Antibody Fv design against 3-oxoacyl-[acyl-carrier-protein] reductase

The target was 3-oxoacyl-[acyl-carrier-protein] reductase from Acetobacteraceae, or possibly one domain of it. The site comprised a largely hydrophobic surface of β-strands, the neighbouring loops and a helix lysine. All structures and binding outcomes here were computed by prediction, and none was measured.

Target sequence: MNQKYVALVTGANRGIGYSIAKQLIAAGIDVIGTYYTNEAEAQAAKTALSTDTAKLRMLKLDISDYTTFATFTA

Starting Fv: VH: EVQLVESGGGLVQPGGSLRLSCAASGFDLNYYDMHWVRQAPGKGLEWVASISLLMESISYADSVKGRFTISADTSKNTAYLQMNSLRAEDTAVYYCARDNPYVEGGIIIWYMGYWGQGTLVTVSS VL: DIQMTQSPSSLSASVGDRVTITCRASQSVNSLLAWYQQKPGKAPKLLIYSASNLQSGVPSRFSGSRSGTDFTLTISSLQPEDFATYYCQQKFIDPLTFGQGTKVEIK

Modelled complex:
Amino acid sequence: MNQKYVALVTGANRGIGYSIAKQLIAAGIDVIGTYYTNEAEAQAAKTALSTDTAKLRMLKLDISDYTTFATFTA
Amino acid sequence: EVQLVESGGGLVQPGGSLRLSCAASGFDLNYYDMHWVRQAPGKGLEWVASISLLMESISYADSVKGRFTISADTSKNTAYLQMNSLRAEDTAVYYCARDNPYVEGGIIIWYMGYWGQGTLVTVSS
Amino acid sequence: DIQMTQSPSSLSASVGDRVTITCRASQSVNSLLAWYQQKPGKAPKLLIYSASNLQSGVPSRFSGSRSGTDFTLTISSLQPEDFATYYCQQKFIDPLTFGQGTKVEIK
Repeated sequence: MNQKYVALVTGANRGIGYSIAKQLIAAGIDVIGTYYTNEAEAQAAKTALSTDTAKLRMLKLDISDYTTFATFTA
Repeated sequence: EVQLVESGGGLVQPGGSLRLSCAASGFDLNYYDMHWVRQAPGKGLEWVASISLLMESISYADSVKGRFTISADTSKNTAYLQMNSLRAEDTAVYYCARDNPYVEGGIIIWYMGYWGQGTLVTVSS
Repeated sequence: DIQMTQSPSSLSASVGDRVTITCRASQSVNSLLAWYQQKPGKAPKLLIYSASNLQSGVPSRFSGSRSGTDFTLTISSLQPEDFATYYCQQKFIDPLTFGQGTKVEIK
């Protein structure tokens, strides 16, 4: 099943964000997680948490292209 | 400013091949999903294929699986649709489209917010 | 696969009329539905996303709603530039299916 929505988890490279991303992935939900500076920790999270049925992908928050991506109006 | 320009359409015989290009500008192809959507003359819209470089995924409509290949070249910021074993029913205007992400309640959802003007593919004897 | 069934297939209306177009999904798509407008010889244009949210630059006379698997596009007071074909699309699961379209014509 190829779901077309993805959960957004801020700070998914560590801490509470990492734990939330882990739970979502275990539930079969793809996740886009953000990180600030620690790319090595972000890549480790991607590798550790991604499964055959759900993927974690990490985005560095300070990439300017993502200001238009993040229409954070709810 | 986001722009999408399709090219590569034309007249081709059944069984032939064409490669369509979608030259993108104003955004980085690595971060936005791209689609091909076709419309046969006088008919409705039909999704053909999608590529997400971010999520590392590709998908196709059943009608084109095994014959069409979607790809992207990030150095040229261009998406492609390689069309092989073309049939008369593949005759259509082919649009490329970019998703726009929308965030609502911690969920990212994408909708096709930018479209090119299309390129015509005619498959005829 | 999720089928999207639009009704009516076509309609005739006068400027100023209230127009309602429906789209039914064959199974739940949550609210992951878009509406597009297409004029002859032009690419589609996104009008409504997530069933009810108006895309930037789209006039407020357009609105969308959901009741279960039934989705509605409403044009509150039809204008000359609104004569077009309208498509719904579900974005819940591949294949990303469109409805067959609804052509809105001048009476």

Residues are numbered sequentially along each chain, without an antibody numbering scheme. Each mutant was made from, and compared with, the working design, meaning the best one so far.

1. The first mutant had aspartate in place of light-chain Asn30, a CDR-L1 residue with no lasting target contact. It was predicted to bind better and became the working design. The aspartate lay against target Tyr5 and hydrogen-bonded to it, and heavy-chain Ile109 also met that tyrosine. A carboxylate is a good hydrogen-bond acceptor, which probably explains the gain.

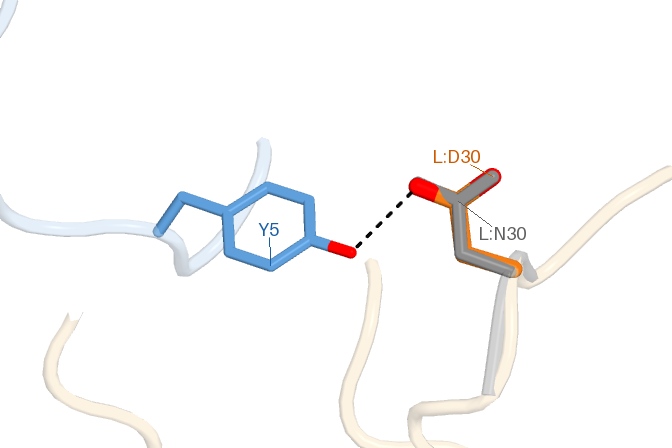
Aspartate in place of light-chain Asn30 beside target Tyr5, with the old side chain gray, the new one orange and the target blue. Only one of the repeated predictions is pictured each time, with dashes for its possible hydrogen bonds; the text goes by what most predictions agree on, which may be fewer bonds.

2. Tyrosine went in place of heavy-chain Ile108, tryptophan in place of light-chain Asp30 and tyrosine in place of light-chain Ile93. Ile108, in CDR-H3, had bonded to the backbone of target Val6 and touched Leu8 and Ile32; the other two had met target Tyr5 and Asn2, respectively. Predicted affinity was far lower. The complex could not be placed reliably, so crowding by three aromatic rings is only a guess.

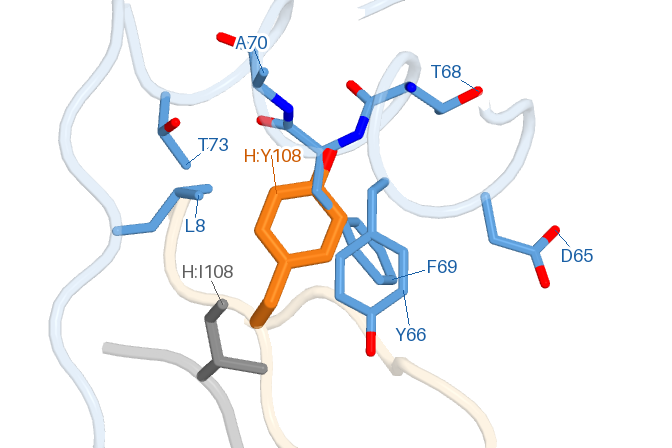
Tyrosine in place of heavy-chain Ile108, overlaid on the earlier pose near target Leu8, Tyr66 and Phe69.

3. The heavy chain received asparagine in place of Tyr32 (CDR-H1), threonine in place of Ser57 (CDR-H2) and methionine in place of Pro101 (CDR-H3). Tyr32 had contacted target Asp65 and Tyr66, Ser57 had grazed target Lys55, and Pro101 had rested on target Tyr66 and Phe69. The modelled interaction got stronger, and all three were kept. In a shifted pose, Asn32 hydrogen-bonded to target Thr68, Thr57 touched target Met1, and heavy-chain Val2 and Arg98 reached target Thr67. Met101 lay against target Leu59, Thr68 and Phe69 and made backbone bonds with Thr68 and Ala70. The backbone NH that proline lacks plausibly helped, though no mutation was tested alone.

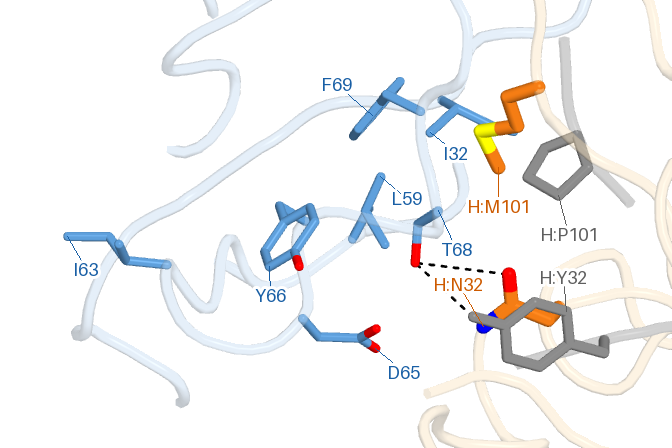
Methionine in place of heavy-chain Pro101 and asparagine in place of Tyr32, near target Leu59, Thr68 and Phe69.

4. Phenylalanine was tried in place of heavy-chain Leu54, which had sat in CDR-H2 against target Ile32 and Arg57. This mutant was inferior by the score. The ring also reached target Met58 and Leu59, but hydrogen bonds to target Thr67 and Thr68 were lost. Extra bulk here may have eased the binder away from that loop.

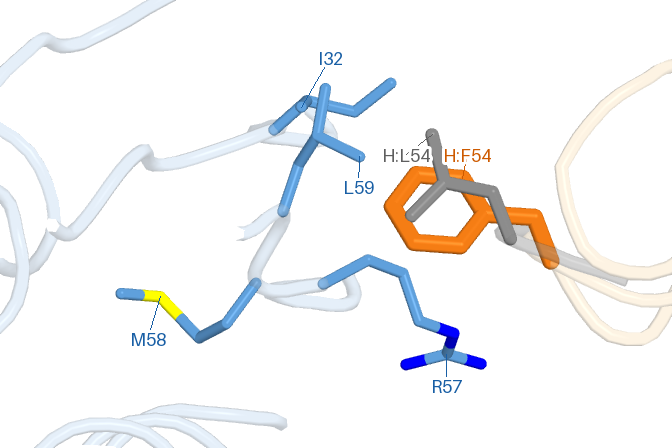
Phenylalanine in place of heavy-chain Leu54, with target Ile32, Arg57, Met58 and Leu59.

5. The heavy-chain mutations were phenylalanine in place of Asn32, serine in place of Thr57 and alanine in place of Ile107. Their respective target partners had been Thr68, Met1, and the pair Tyr5 and Ala7. Binding was predicted to be worse. All three replacements only brushed the target, suggesting the cost of both a lost hydrogen bond and thinner packing.

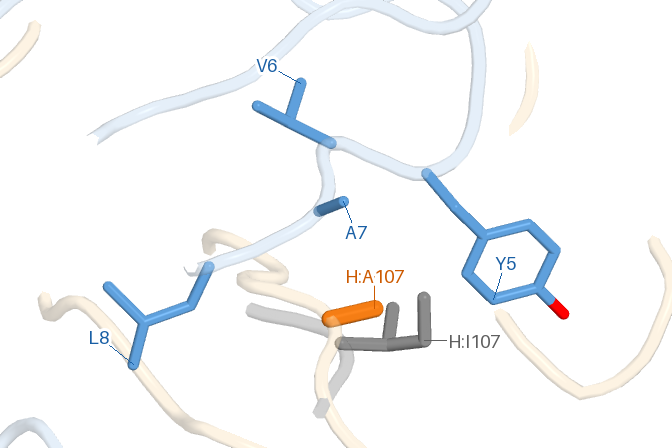
Alanine in place of heavy-chain Ile107, along target Tyr5 to Leu8.

6. This mutant had glutamate in place of Asp28, asparagine in place of Ser59 and glutamine in place of Ile107, all heavy-chain residues. The first two had skimmed target Asp65 and Met1, while Ile107 had covered target Tyr5 and Ala7. The modelled interaction got weaker. Glu28 and Asn59 made no steady contact, and Gln107 kept only target Tyr5, perhaps because an amide suits the nonpolar Ala7 poorly.

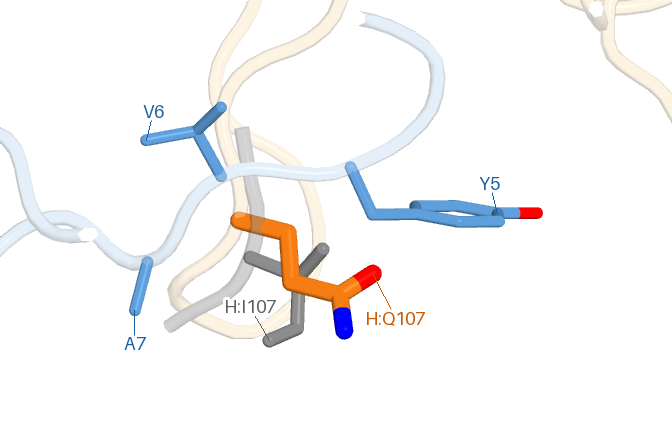
Glutamine in place of heavy-chain Ile107, with target Tyr5, Val6 and Ala7.

7. Methionine in place of heavy-chain Leu54 was combined with isoleucine in place of light-chain Asp30. The leucine had touched target Ile32 and Arg57, and the aspartate had bonded to target Tyr5. The pair was predicted to bind far worse. The pose moved, Met54 stayed on target Ile32 and bonded to the Arg57 backbone, and Ile30 found no partner. Lost hydrogen bonds to target Tyr5, Thr67 and Thr68 probably contributed.

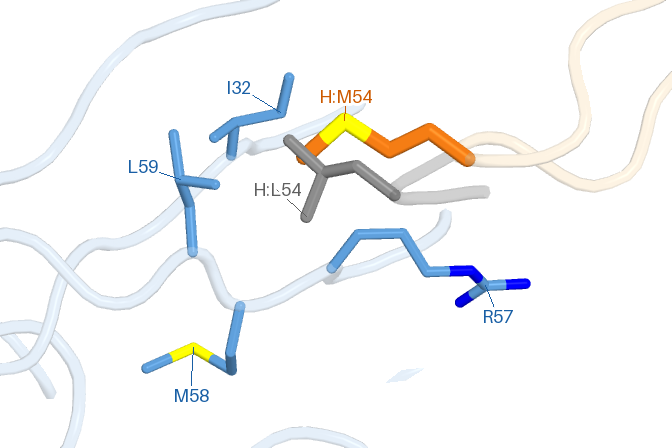
Methionine in place of heavy-chain Leu54, near target Ile32 and Arg57 to Leu59.

8. The heavy chain took glycine in place of Ser52, alanine in place of Val103 and phenylalanine in place of Gly106. Ser52 had grazed target Met1, Val103 had nestled among target Leu8, Phe69 and Phe72, and Gly106 had bonded to the target Leu8 backbone. Predicted affinity was lower. Phe106 kept that bond, but Gly52 had no steady contact and Ala103 hardly any. Alanine may have underfilled the hydrophobic patch.

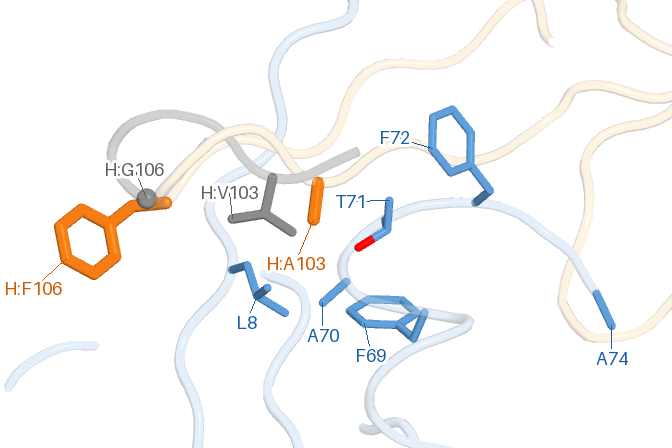
Alanine in place of heavy-chain Val103 and phenylalanine in place of Gly106, near target Leu8, Phe69 and Phe72.

9. Glutamine went in place of both heavy-chain Asn100 and Gly106, and glutamate in place of light-chain Asp94. These had contacted target Ala70, Leu8 and Met1, respectively. By the score, the result was inferior. Gln106 retained the backbone bond, and Glu94 gained a hydrogen bond to target Asn2 and a salt bridge to Lys4. Losing contacts with target Ala70, Thr67 and Thr68 apparently outweighed these additions.

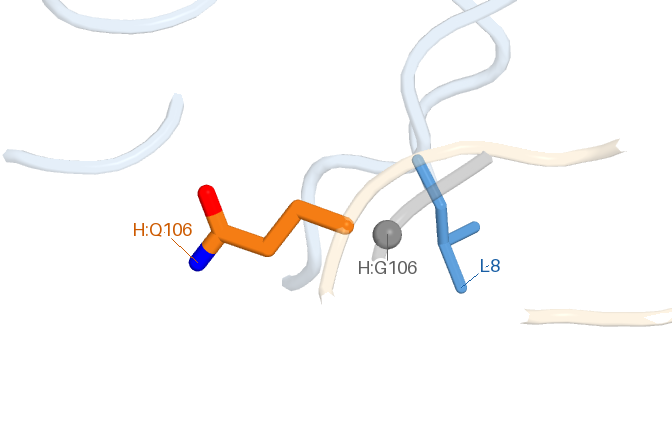
Glutamine in place of heavy-chain Gly106, beside target Leu8.

10. In CDR-H3, threonine went in place of both heavy-chain Asn100 and Ile109, and alanine in place of Gly113. The first two had touched target Ala70 and Tyr5, while the glycine had no regular partner. Predicted affinity was higher, and this became the working design. The contacts were essentially unchanged and do not explain the gain.

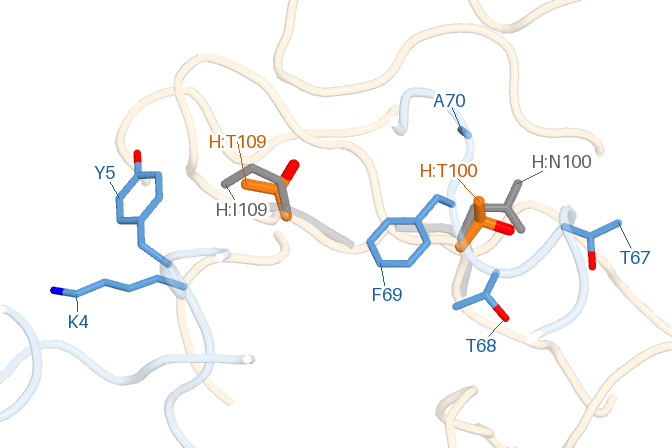
Threonine in place of heavy-chain Asn100 and Ile109, near target Tyr5 and Ala70.

11. The heavy-chain mutations were alanine in place of Tyr31, valine in place of Ile108 and asparagine in place of Trp110. Tyr31 had lain on target Leu59, Ile108 on target Leu8 and Ile32, and Trp110 on target Val6 and Ile32. The modelled interaction weakened. Ala31 scarcely reached the target, Asn110 disengaged, and Val108 traded target Ile32 for Val6. Less hydrophobic cover over the strands is a likely cause.

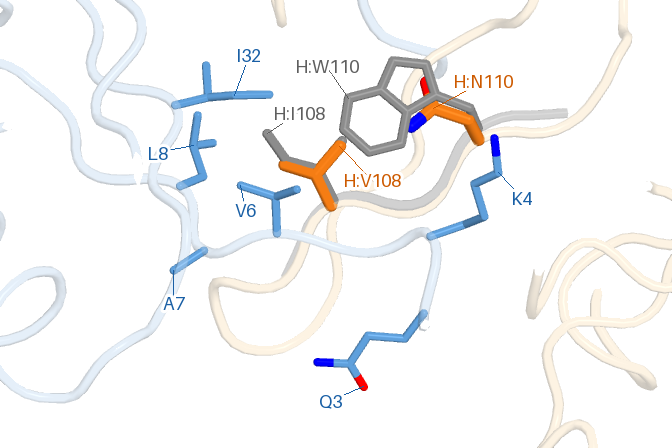
Valine in place of heavy-chain Ile108 and asparagine in place of Trp110, with target Val6, Leu8 and Ile32.

12. Phenylalanine in place of heavy-chain Tyr102, which had touched target Ala70, accompanied valine in place of heavy-chain Ile108, the neighbour of target Leu8 and Ile32. This mutant was predicted to bind worse. Val108 held its strand contacts, but Phe102 left target Ala70 and light-chain Asp30 lost its bond to target Tyr5. Either mutation could have been responsible.

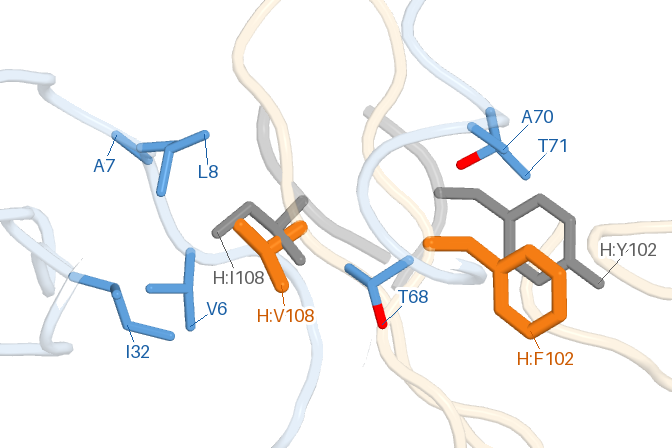
Valine in place of heavy-chain Ile108 and phenylalanine in place of Tyr102, near target Leu8, Ile32 and Ala70.

13. Serine went in place of heavy-chain Asp28, which had grazed target Asp65, and proline in place of light-chain Ile93, a CDR-L3 contact for target Asn2. The mutant was superior by the score, and both mutations were carried forward. Ser28 remained marginal and Pro93 made no steady contact. However, light-chain Phe92 now met target Asn2, and light-chain Asp30 exchanged its packing against target Tyr5 for a salt bridge with Lys4. Proline may have settled its loop, or removing a charge near target Asp65 may have eased repulsion.

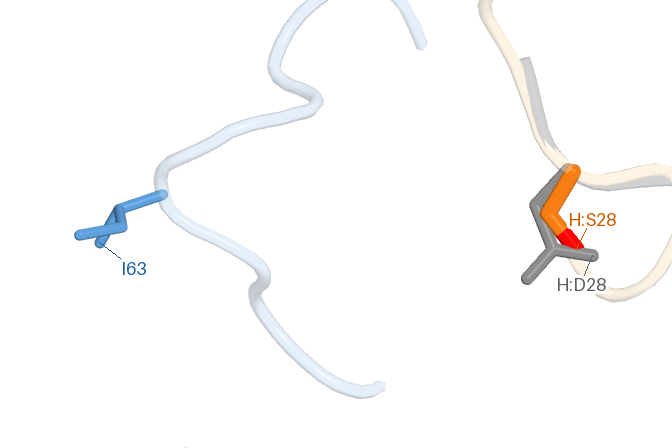
Serine in place of heavy-chain Asp28, with target Ile63.

14. The heavy chain received tyrosine in place of Asn32, asparagine in place of Thr100 and glycine in place of Trp110. Their respective target partners had been Thr68, Ala70, and the pair Val6 and Ile32. The modelled interaction got much weaker. None of the replacements held a contact, so the binder probably suffered at the loop and the strands together.

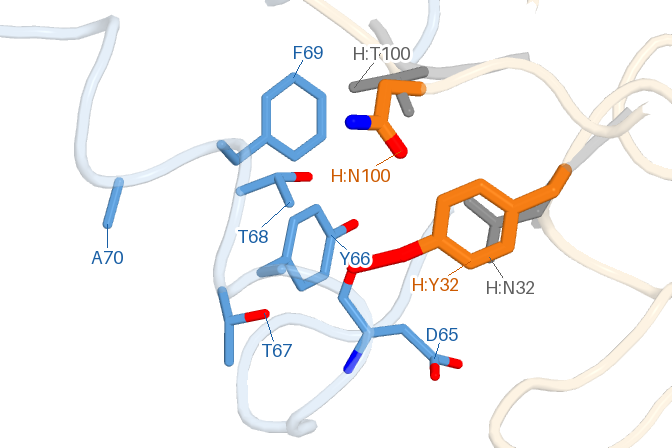
Tyrosine in place of heavy-chain Asn32 and asparagine in place of Thr100, beside target Asp65 to Ala70.

15. This mutant had asparagine in place of heavy-chain Thr100, proline in place of heavy-chain Met101 and tyrosine in place of light-chain Phe92. The heavy-chain pair had held target Leu59 and Thr68 to Ala70, and Phe92 had lain along target Asn2 to Lys4. It was far inferior by the score. In an altered pose, Asn100 disengaged, Pro101 met only target Phe72 and Tyr92 only target Lys4. The missing backbone bonds at position 101 fit the explanation proposed for mutant 3.

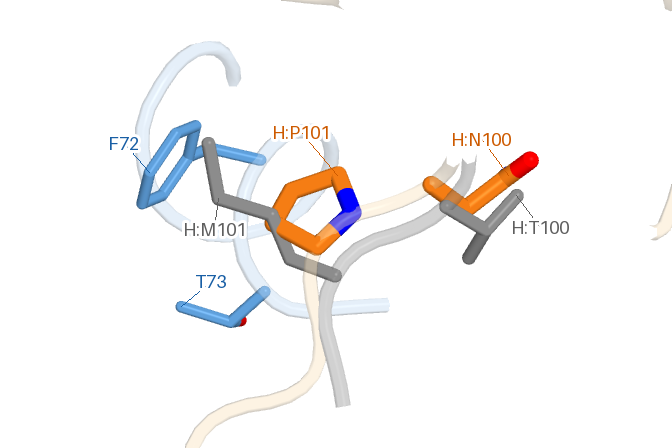
Proline in place of heavy-chain Met101 and asparagine in place of Thr100, with the old binder overlaid on the new pose near target Phe72 and Thr73.

16. Tryptophan went in place of both heavy-chain Met55 and Met101, and phenylalanine in place of light-chain Leu32. Met55 had touched target Ile32 and Arg57, Met101 target Leu59 and Thr68 to Ala70, and Leu32 target Lys4 and Tyr5. Predicted affinity was much lower. Each ring added partners, yet heavy-chain Thr109 left target Tyr5, heavy-chain Trp110 left target Ile32, and the light-chain Asp30 salt bridge broke. The larger side chains may have displaced their neighbours.

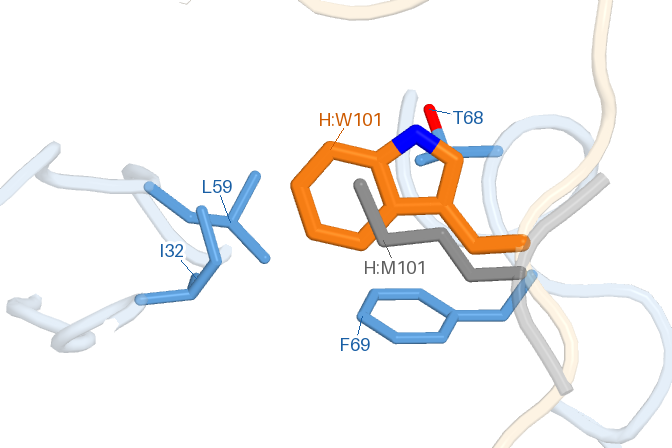
Tryptophan in place of heavy-chain Met101, among target Ile32, Leu59, Thr68 and Phe69.

17. Histidine was tried in place of heavy-chain Asn32, which had bonded to target Thr68, with leucine in place of heavy-chain Ser52, which had no steady partner. Binding was predicted to be far worse. The binder shifted, His32 landed on target Thr71 and Phe72, and Leu52 stayed unengaged. Losing the bonds to target Thr67 and Thr68 probably mattered.

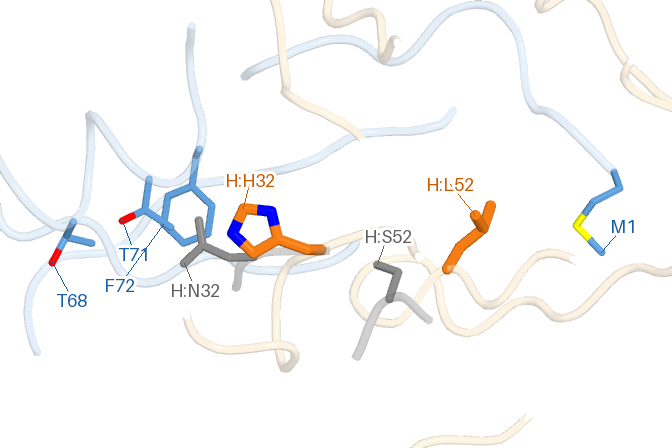
Histidine in place of heavy-chain Asn32 and leucine in place of Ser52, with target Met1, Thr68, Thr71 and Phe72.

18. Aspartate went in place of both heavy-chain Asn32 and Gly106, which had hydrogen-bonded to target Thr68 and Leu8, respectively. The modelled interaction became far weaker. Asp106 kept the backbone bond, but the pose changed and Asp32 lost contact. Aspartate lacks asparagine's side-chain hydrogen-bond donor, and a charge beside target Leu8 may also have been costly.

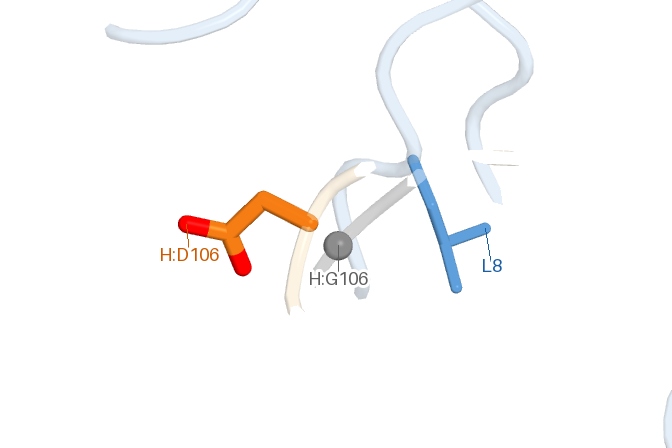
Aspartate in place of heavy-chain Gly106, beside target Leu8.

Mutant 13 was the best design overall and included the mutations from mutants 1, 3 and 10. It was predicted to bind far better than the starting Fv, with a confidently modelled interface.

Final Fv: VH: EVQLVESGGGLVQPGGSLRLSCAASGFSLNYNDMHWVRQAPGKGLEWVASISLLMETISYADSVKGRFTISADTSKNTAYLQMNSLRAEDTAVYYCARDTMYVEGGIITWYMAYWGQGTLVTVSS VL: DIQMTQSPSSLSASVGDRVTITCRASQSVDSLLAWYQQKPGKAPKLLIYSASNLQSGVPSRFSGSRSGTDFTLTISSLQPEDFATYYCQQKFPDPLTFGQGTKVEIK

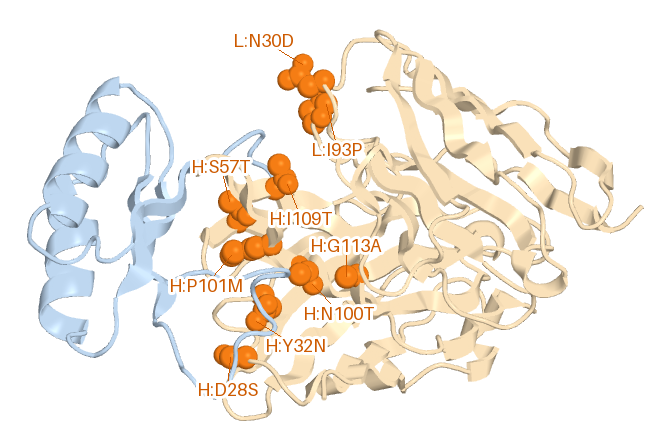
The whole final complex, with the target pale blue, the binder pale orange and side chains that differ from the start as orange spheres.

The predictions favored a CDR-H3 that paired with the target backbone: heavy-chain positions 106 and 108 with target Leu8 and Val6, and heavy-chain Met101 with target Thr68 and Ala70. Over the hydrophobic strands they favored aliphatic or methionine side chains at heavy-chain 54, 55, 101, 103, 107 and 108, flanked by the rings of heavy-chain Tyr31 and Trp110.

At the edges, the preferred partners were polar: heavy-chain Asn32 for target Thr68, heavy-chain Arg98 for target Thr67, heavy-chain Thr100 beside target Ala70, and light-chain Asp30 for target Lys4 and Tyr5. Heavy-chain Glu56 formed salt bridges with target Lys46 and Arg57 but was never varied.

On the heavy chain, the predictions argued against proline at 101, replacing Asn32, shrinking the hydrophobic contacts, and aromatic bulk at 54, 55, 101 or 108. Only light-chain Asp30 and heavy-chain Phe54 were tested singly, so the other preferences are inferred from combinations. Every mutant seen to lose contact with target Thr67 was predicted to bind worse, whatever it gained elsewhere.